The target is a putative restriction endonuclease domain-containing protein from Cytophagales.

Target sequence: MTSEEFYTFCQDNPTYKFERDPDGRIFVMPNTGGKTGIRNSKLNLRVGIWNEQTNAGEVFDSSTAFDLPDGSTRSPDVAWVSRERWDALTEQQQEKFPPVCPDFVIELLRADVRSPSDSLSVTKKKMTDVWIKNGCRLAWLIDPKSQTTHIFRANGEIQIIEGFDKSLSGETVLPGFTLTL

Starting antibody Fv, with heavy (HC) and light (LC) chains each numbered sequentially: VH: QVQLQQSGPRLVRPSQTLSLTCAISGDSDSDEIVAWSWIRQSPSRGLEWLGRTFPKLKGLNDYAVSVKSRITVNPDTSRNQFTLQLNSVTPEDTALYYCARTRHHVYSLGNFYLDYWGQGTLVTVSS VL: QSALTQPASVSGSPGQSITISCTGTSSDVGRYDYFNWYQQHPDKAPKVLLYEDSKRPSGVSSRFSGSKSGNTASLTISGLQAEDQADYHCSSSTSGERLVFGGGTKLTVL

Modelled complex:
Amino acid sequence: MTSEEFYTFCQDNPTYKFERDPDGRIFVMPNTGGKTGIRNSKLNLRVGIWNEQTNAGEVFDSSTAFDLPDGSTRSPDVAWVSRERWDALTEQQQEKFPPVCPDFVIELLRADVRSPSDSLSVTKKKMTDVWIKNGCRLAWLIDPKSQTTHIFRANGEIQIIEGFDKSLSGETVLPGFTLTL
Amino acid sequence: QVQLQQSGPRLVRPSQTLSLTCAISGDSDSDEIVAWSWIRQSPSRGLEWLGRTFPKLKGLNDYAVSVKSRITVNPDTSRNQFTLQLNSVTPEDTALYYCARTRHHVYSLGNFYLDYWGQGTLVTVSS
Amino acid sequence: QSALTQPASVSGSPGQSITISCTGTSSDVGRYDYFNWYQQHPDKAPKVLLYEDSKRPSGVSSRFSGSKSGNTASLTISGLQAEDQADYHCSSSTSGERLVFGGGTKLTVL
């Protein structure tokens, strides 16, 4: 399935969320549970407040999919694209699945996969092989069950922060952004 | 349990269209993303998956590369059936044809298996 | 030639354990793909034995087990019985094909 066919397919099936890998394989994302939905909403709100104060880019929730350089189409829980990169897109590109990898993403680990332990390892691989490899500069994987955050950086560094009482930093990617979970 | 009953002609002439029907009966699974597949089996090629249709997903029919230009798989939800049409057949399309229910990995429509199969219909293509 | 290679035949005696291999001919087989196994008795439709490498559907004996290492999947039948005599097919997917089957393995129980 091509990227254009995939967009039409998603529009024709609005009750589901889909992703597409570089080979055109389709993934179906399950509906989120109430606790996960609350966490997603709060994460989007906090990034959104920072972005409204700085006007540094645009913030996207989990309803937006992005056409990535590797040919895949992916929908992170939270995404941020810099002003410069967003404004470089045409109006038509901005209206459909934007052909850009976000500068910053958050993925919130779900308990609704077939095995919770497989969920962590699979998602950690997605952070490196999808987000960082396609040009994401800073990516967070948040695991509410263990209360840990895995920070993935463009240089390949992975940092684990234990405890939701610790402050997370947007670093140079989101200057001045901090978040305590 | 799901049961699949196949019907259709067993002899088709070259250049014509092979048409088969698969009737579905039994309890429906609560999984909303179920698909229905056609498979064929011959001594020279073994088992070959031909294509699938998703009755509850609009615009998602998926076909094997080898037959993509000639195949159509359609649901008939009003009769709880689905059909195979294979155009422009040759003797190389002679095979035992099966319909089957397609089950997917919870997150991947590309990773699937066939959990219930029809009884098989031997279709001969000759003049 | 199939993208999945199986031995043409295997044999065993009642009570023994046997293993049937299924190896992808491409390096991307099994990377993101699961292997499935089907049993087919003569003149019968295939019946799924294992899916997602090692999961058994309801009603399939625990004597059937599966594993995967790299792009090679294995079906193990323990406590071999006469009714296990059948053809066994593996399946998976590749970057180019949604579903491919191995050539099949004929199991003979002596």
């Amino acid at each position: 399935m091509t990227s254009e066919e995939f967009y039409t397919f998603c529009q024709d099936n609005p009750t589901y969320k889909f992703e597409r890998d570089p080979d055109g394989r389709i993934f179906v994302m399950p509906n989120t549970g109430g606790k996960t939905g609350i966490r997603n909403s709060k994460l989007n709100l906090r990034v959104g407040i920072w972005n409204e104060q700085t006007n540094a880019g645009e913030v996207f929730d989990s309803s937006t999919a992005f056409d990535l350089p590797d040919g895949s189409t992916r929908s992170p829980d939270v995404a941020w694209v810099s002003r410069e990169r967003w404004d470089a897109l045409t109006e038509q590109q901005q209206e459909k699945f934007p052909p850009v990898c976000p500068d910053f993403v958050i993925e919130l680990l779900r308990a609704d996969v077939r095995s919770p332990s497989d969920s962590l390892s699979v998602t950690k691989k997605k952070m490196t092989d999808v987000w960082i490899k396609n040009g994401c500069r800073l990516a967070w994987l948040i695991d509410p069950k263990s209360q840990t955050t895995h920070i993935f950086r463009a240089n390949g560094e992975i940092q684990i922060i234990e405890g939701f009482d610790k402050s997370l930093s947007g670093e140079t990617v989101l200057p001045g952004f901090t978040l305590t979970l | 349990q799901v049961q699949l009953q196949q019907s259709g002609p067993r002899l088709v002439r070259p250049s014509q269209t092979l048409s088969l029907t698969c009737a579905i009966s039994g309890d429906s699974d609560s999984d909303e993303i179920v698909a229905w597949s056609w498979i064929r089996q011959s001594p020279s090629r073994g088992l070959e998956w031909l294509g699938r249709t998703f009755p509850k997903l609009k615009g998602l029919n998926d076909y094997a590369v080898s037959v993509k230009s000639r195949i159509t798989v359609n649901p008939d939800t009003s009769r709880n059936q689905f059909t195979l049409q294979l155009n422009s057949v040759t003797p190389e399309d002679t095979a035992l044809y099966y319909c089957a229910r397609t089950r997917h990995h919870v997150y991947s429509l590309g990773n699937f298996y066939l959990d219930y199969w029809g009884q098989g219909t031997l279709v001969t293509v000759s003049s | 030639q199939s993208a999945l290679t199986q031995p043409a035949s295997v044999s065993g005696s009642p009570g023994q354990s046997i293993t049937i291999s299924c190896t992808g001919t491409s390096s991307d087989v099994g990377r993101y793909d699961y292997f499935n196994w089907y049993q087919q008795h003569p003149d019968k439709a295939p019946k799924v034995l294992l899916y997602e490498d090692s999961k058994r559907p309801s009603g399939v004996s625990s004597r059937f087990s599966g594993s995967k290492s790299g792009n090679t999947a294995s079906l193990t039948i323990s406590g071999l019985q006469a009714e296990d005599q059948a053809d066994y097919h593996c399946s998976s997917s590749t970057s180019g094909e949604r579903l491919v089957f191995g050539g099949g393995t004929k199991l003979t129980v002596l």

All structures and outcomes described here come from computation, and none has been measured by experiment.

## Design 1: HC L57D

When HC L57D is applied, predicted binding weakens sharply. In CDR-H2, the leucine rests against target F9, N13 and Y16. With aspartate, the complex cannot be modelled reliably, probably because a charged group is costly to bury between aromatic rings. The starting design remains the running best.

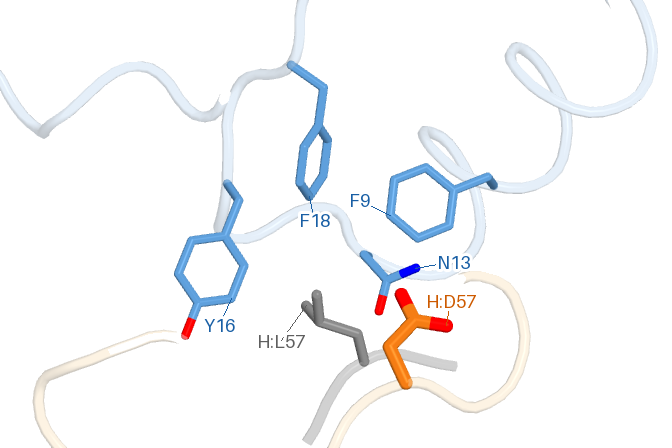
HC L57D is laid onto the earlier pose beside target F9, N13, Y16 and F18, with the old side chain gray, the new one orange and target residues blue. Throughout, dashed lines are the polar contacts of just the one model drawn; only those that persist from model to model count as bonds in the text.

## Design 2: LC S95Q

Versus the running best, LC S95Q is predicted to bind about equally well. The CDR-L3 serine only grazes target R25, whereas glutamine lies against target D23 and hydrogen-bonds to its backbone. The new bond may simply repay the cost of displacing water, and serine stays.

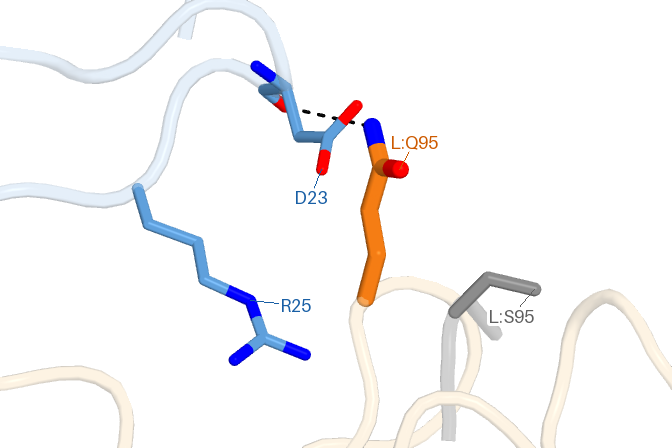
LC S95Q appears with target D23 and R25, the old binder laid onto the new pose.

## Design 3: HC S108D

When you put HC S108D into the binder, predicted affinity rises. Aspartate at this CDR-H3 position keeps the serine's contact with target F27 and adds a salt bridge to target R25, which already pairs with LC D33. The extra charge pairing is the likely source of the gain. This design becomes the running best.

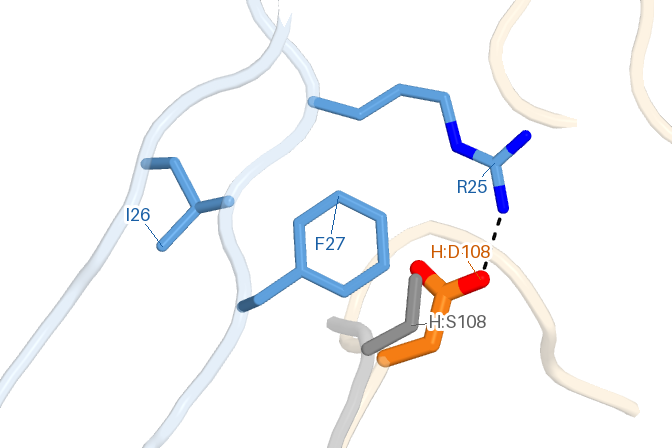
HC S108D is shown with target R25, I26 and F27.

## Design 4: HC K58T

Once HC K58T is in the sequence, affinity is expected to be essentially unchanged. Both residues make a backbone hydrogen bond from CDR-H2 to target N13, and such a bond need not depend on the side chain. Threonine also touches target D12, to no evident benefit, so lysine stays.

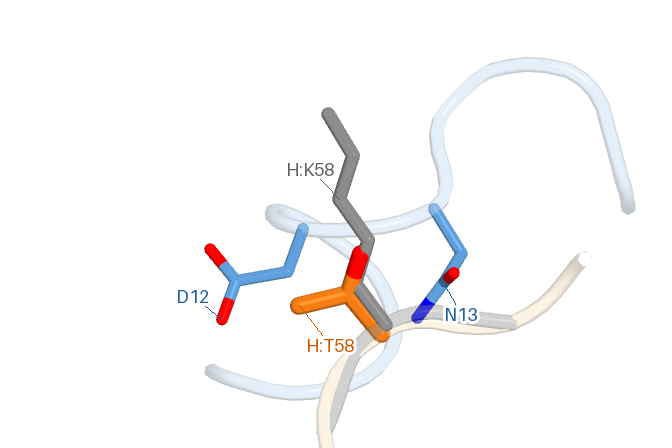
HC K58T is shown with target D12 and N13.

## Design 5: LC R31K

In simulations of the complex, the LC R31K variant is predicted to bind about as favorably as the running best. The CDR-L1 arginine forms a salt bridge with target D23, while lysine finds no lasting partner. That bridge therefore seems to contribute little. The swap is not kept.

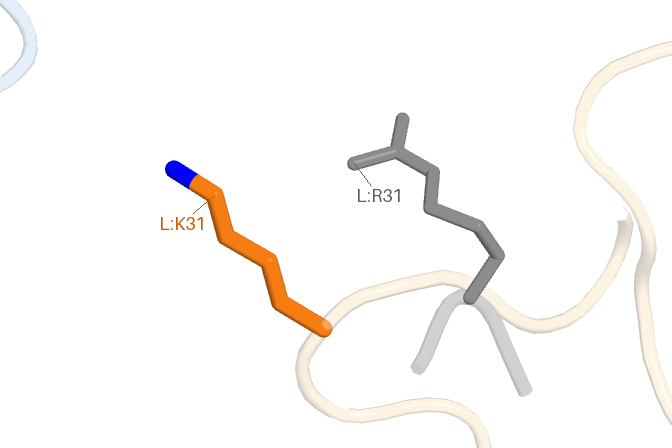
LC R31K is shown with the old binder laid onto the new pose and no target residue near enough to draw.

## Design 6: HC I33W and HC D108M

For HC I33W together with HC D108M, the computed result is a large loss of binding. In the running best, HC I33 of CDR-H1 sits against target Y16 and V28, and HC D108 engages target R25 and F27. The variant yields no dependable pose. Tryptophan may crowd its site, and methionine cannot form a salt bridge, but their effects cannot be separated. Both are dropped.

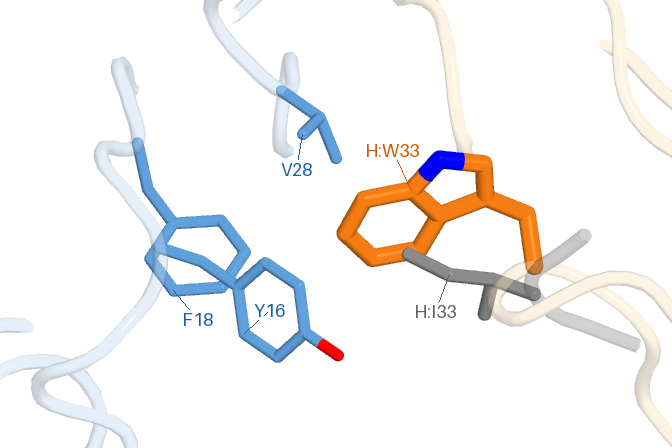
HC I33W is shown with target Y16, F18 and V28.

## Design 7: HC L109W

When HC L109W is applied, binding is expected to persist almost unchanged. The CDR-H3 leucine touches target I26 and V28 and shares a main-chain hydrogen bond with I26. Tryptophan keeps all this and reaches target Y16 and F18, while LC R98 gains a hydrogen bond to the backbone of target D23. However, HC I33 loses contact with target V28, so the larger ring may trade one contact for others. Leucine stays.

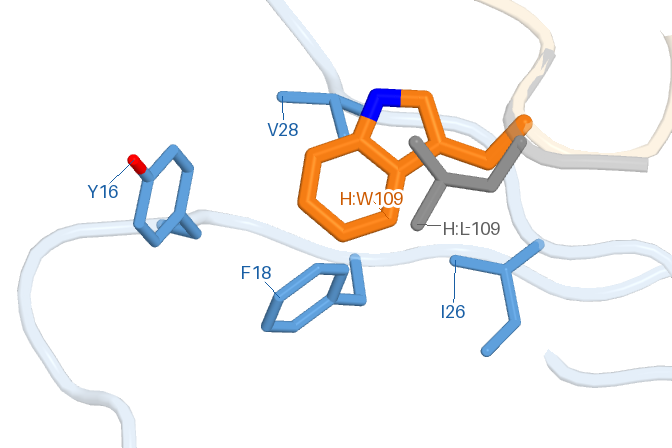
HC L109W is shown with target Y16, F18, I26 and V28.

## Design 8: HC I33G and HC N111D

Versus the running best, HC I33G with HC N111D is predicted to bind far worse. Glycine gives up the packing against target Y16 and V28. HC E32 now touches both, and HC L60 loses target I26. HC position 111 only brushes target R25, before and after. The missing hydrophobic side chain is a plausible cause, though the pair does not isolate it. Neither swap is kept.

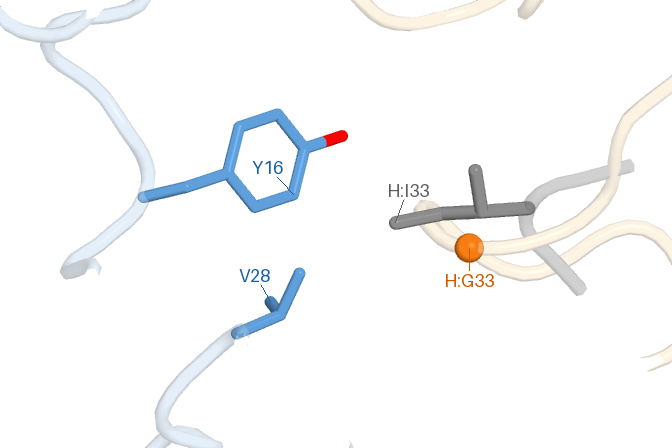
HC I33G is shown with target Y16 and V28.

## Design 9: HC E32S

When you put HC E32S into the binder, predicted affinity holds. This CDR-H1 glutamate hydrogen-bonds to target Y16 in the starting model, but it has no stable target contact in the running best, and serine makes none either. There appears to be little to lose here, and the running best stands.

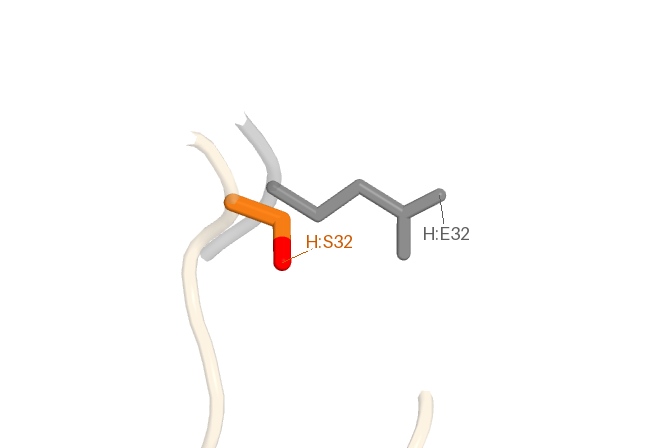
HC E32S is shown with no target residue close enough to draw.

## Design 10: HC I33L

Once HC I33L is in the sequence, computed affinity is higher. Leucine touches the same target residues as isoleucine, Y16 and V28, and elsewhere LC S95 comes to rest against target D23. Branching one carbon farther from the backbone may give a better fit, although the contacts alone do not establish this. The swap joins HC S108D in the running best.

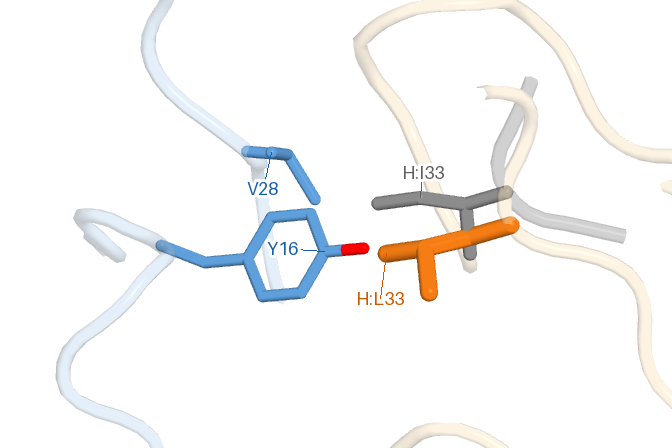
HC I33L is shown with target Y16 and V28.

## Design 11: HC G59V

In simulations, the HC G59V variant is predicted to bind less favorably than the running best. The CDR-H2 glycine skims target F9, and valine skims F9 and D12. Farther away, HC Y107 loses target S115 and LC S95 loses target D23. The local contacts do not explain the loss, but glycine may allow a loop shape that valine resists. Glycine stays.

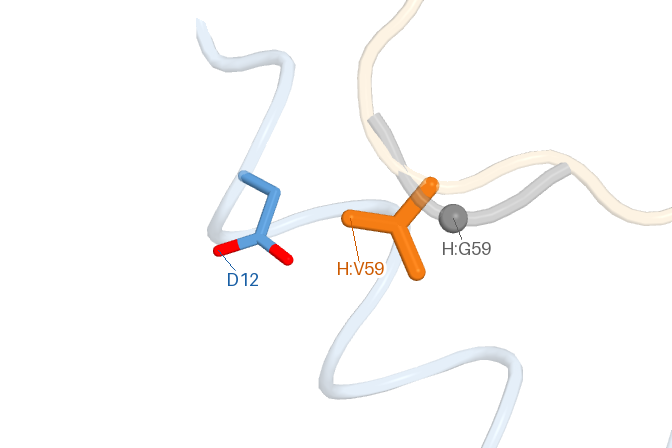
HC G59V is shown with target D12.

## Design 12: HC D108S

Binding is next computed for HC D108S, and the result is a large loss relative to the running best. Serine still touches target F27, but the salt bridge to target R25 disappears, as does the contact of HC Y107 with target S115. This reversal of design 3 supports the inference that the negative charge matters. Aspartate is retained.

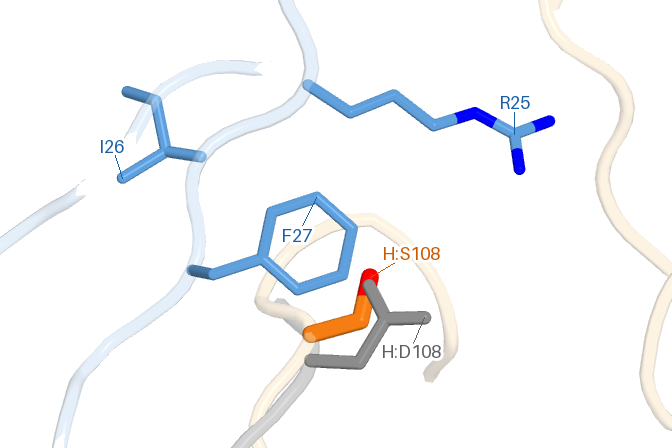
HC D108S is shown with target R25, I26 and F27.

## Design 13: HC V106G and LC E97G

When HC V106G and LC E97G are applied, binding is predicted to strengthen. Neither original side chain holds a target contact, and of the two glycines only LC G97 grazes the target, at R25. The gains lie elsewhere: LC T94 and S95 form backbone hydrogen bonds to target R25, and HC L57 reaches target F18, while LC S95 leaves target D23. Glycine may let CDR-H3 or CDR-L3 settle closer, but neither swap can be credited alone. Both enter the running best.

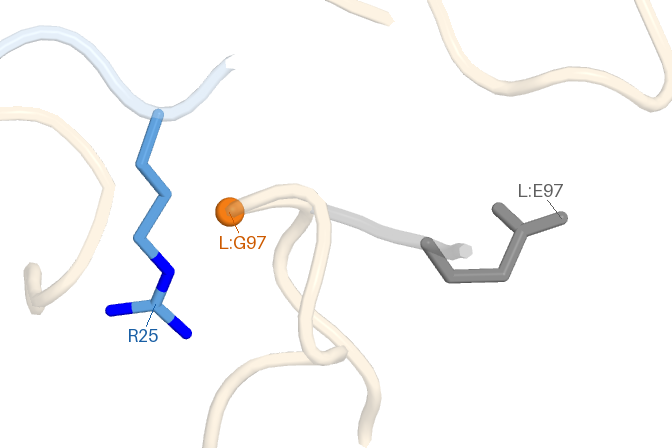
LC E97G appears with target R25, the old binder laid onto the new pose.

## Design 14: LC S93F

Versus the running best, LC S93F is expected to bind worse. Serine lightly touches target R25, whereas phenylalanine makes no persistent contact, and the backbone bonds from LC T94 and S95 to that arginine are both lost. The bulky ring probably displaces CDR-L3. Serine stays.

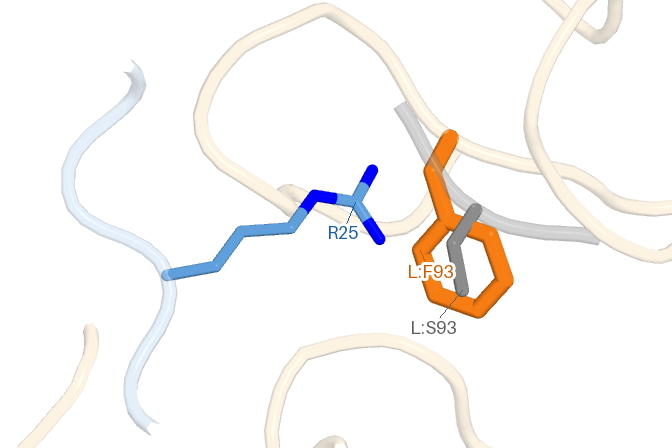
LC S93F is shown with target R25.

## Design 15: LC G96S

When you put LC G96S into the binder, modelled affinity stays about level. Both residues make only glancing contact with target D23 and R25. This part of CDR-L3 seems to have room for a small side chain but no use for it, so glycine remains.

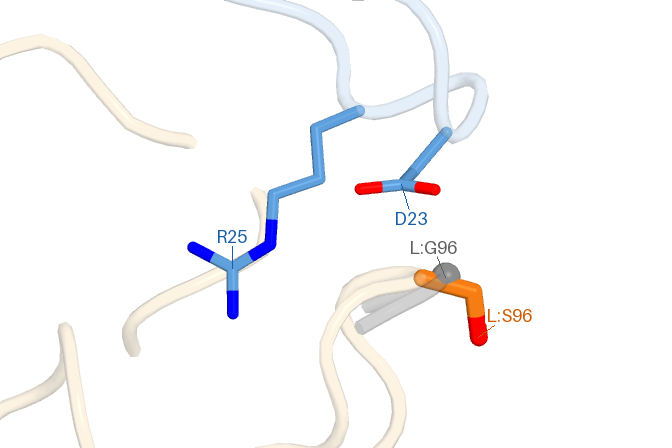
LC G96S is shown with target D23 and R25.

## Design 16: LC D33R and LC S95F

Once LC D33R and LC S95F are in the sequence, predicted affinity is lower. In CDR-L1, a salt bridge to target R25 gives way to a positive charge close beside it. LC F95 leans on target R25, but the backbone bonds from LC positions 94 and 95 vanish, along with the HC D108 salt bridge. HC Y107 gains contact with target F27. Repulsion and added bulk may both contribute, and neither swap is kept.

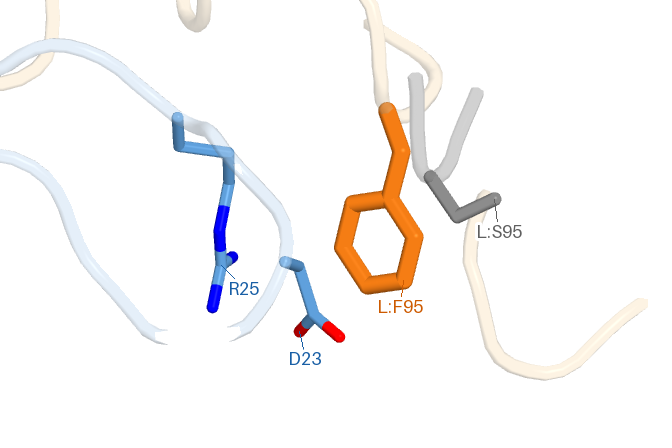
LC S95F appears with target D23 and R25, the old binder laid onto the new pose.

## The final design

Design 13 is the best overall. It carries HC I33L, HC V106G, HC S108D and LC E97G, has a confidently modelled interface, and is predicted to bind far better than the start.

Final sequence: VH: QVQLQQSGPRLVRPSQTLSLTCAISGDSDSDELVAWSWIRQSPSRGLEWLGRTFPKLKGLNDYAVSVKSRITVNPDTSRNQFTLQLNSVTPEDTALYYCARTRHHGYDLGNFYLDYWGQGTLVTVSS VL: QSALTQPASVSGSPGQSITISCTGTSSDVGRYDYFNWYQQHPDKAPKVLLYEDSKRPSGVSSRFSGSKSGNTASLTISGLQAEDQADYHCSSSTSGGRLVFGGGTKLTVL

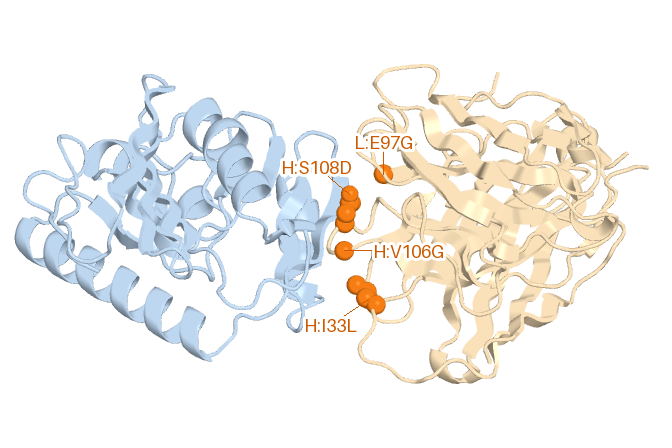
The final complex shows the target in pale blue and the binder in pale orange, with side chains that differ from the start as orange spheres.

## What the target asks of a binder

The predictions favor surrounding target R25 with acidic side chains at HC 108 and LC 33, backed by main-chain hydrogen bonds from LC 94 and 95. They also favor medium-sized hydrophobic side chains over target F9, Y16, F18, I26 and V28, supplied by leucines at HC 33, 57, 60 and 109. Tryptophan is tolerated at HC 109 without gain.

In the model, CDR-H3 pairs its backbone with the target's, HC Y107 with target V28 and HC L109 with target I26. HC Y107 also touches target M29, P30, S115, S117 and D118 and hydrogen-bonds to target R110 and D118, though no swap tests its importance.

The predictions favor small residues in the neighboring loop positions: glycine at HC 59, serine at LC 93, and the glycines at HC 106 and LC 97 taken together. They disfavor aspartate at HC 57, loss of the acid at HC 108, and added bulk at HC 59 or LC 93. Less directly, the paired swaps argue against very large or absent side chains at HC 33 and a positive charge at LC 33.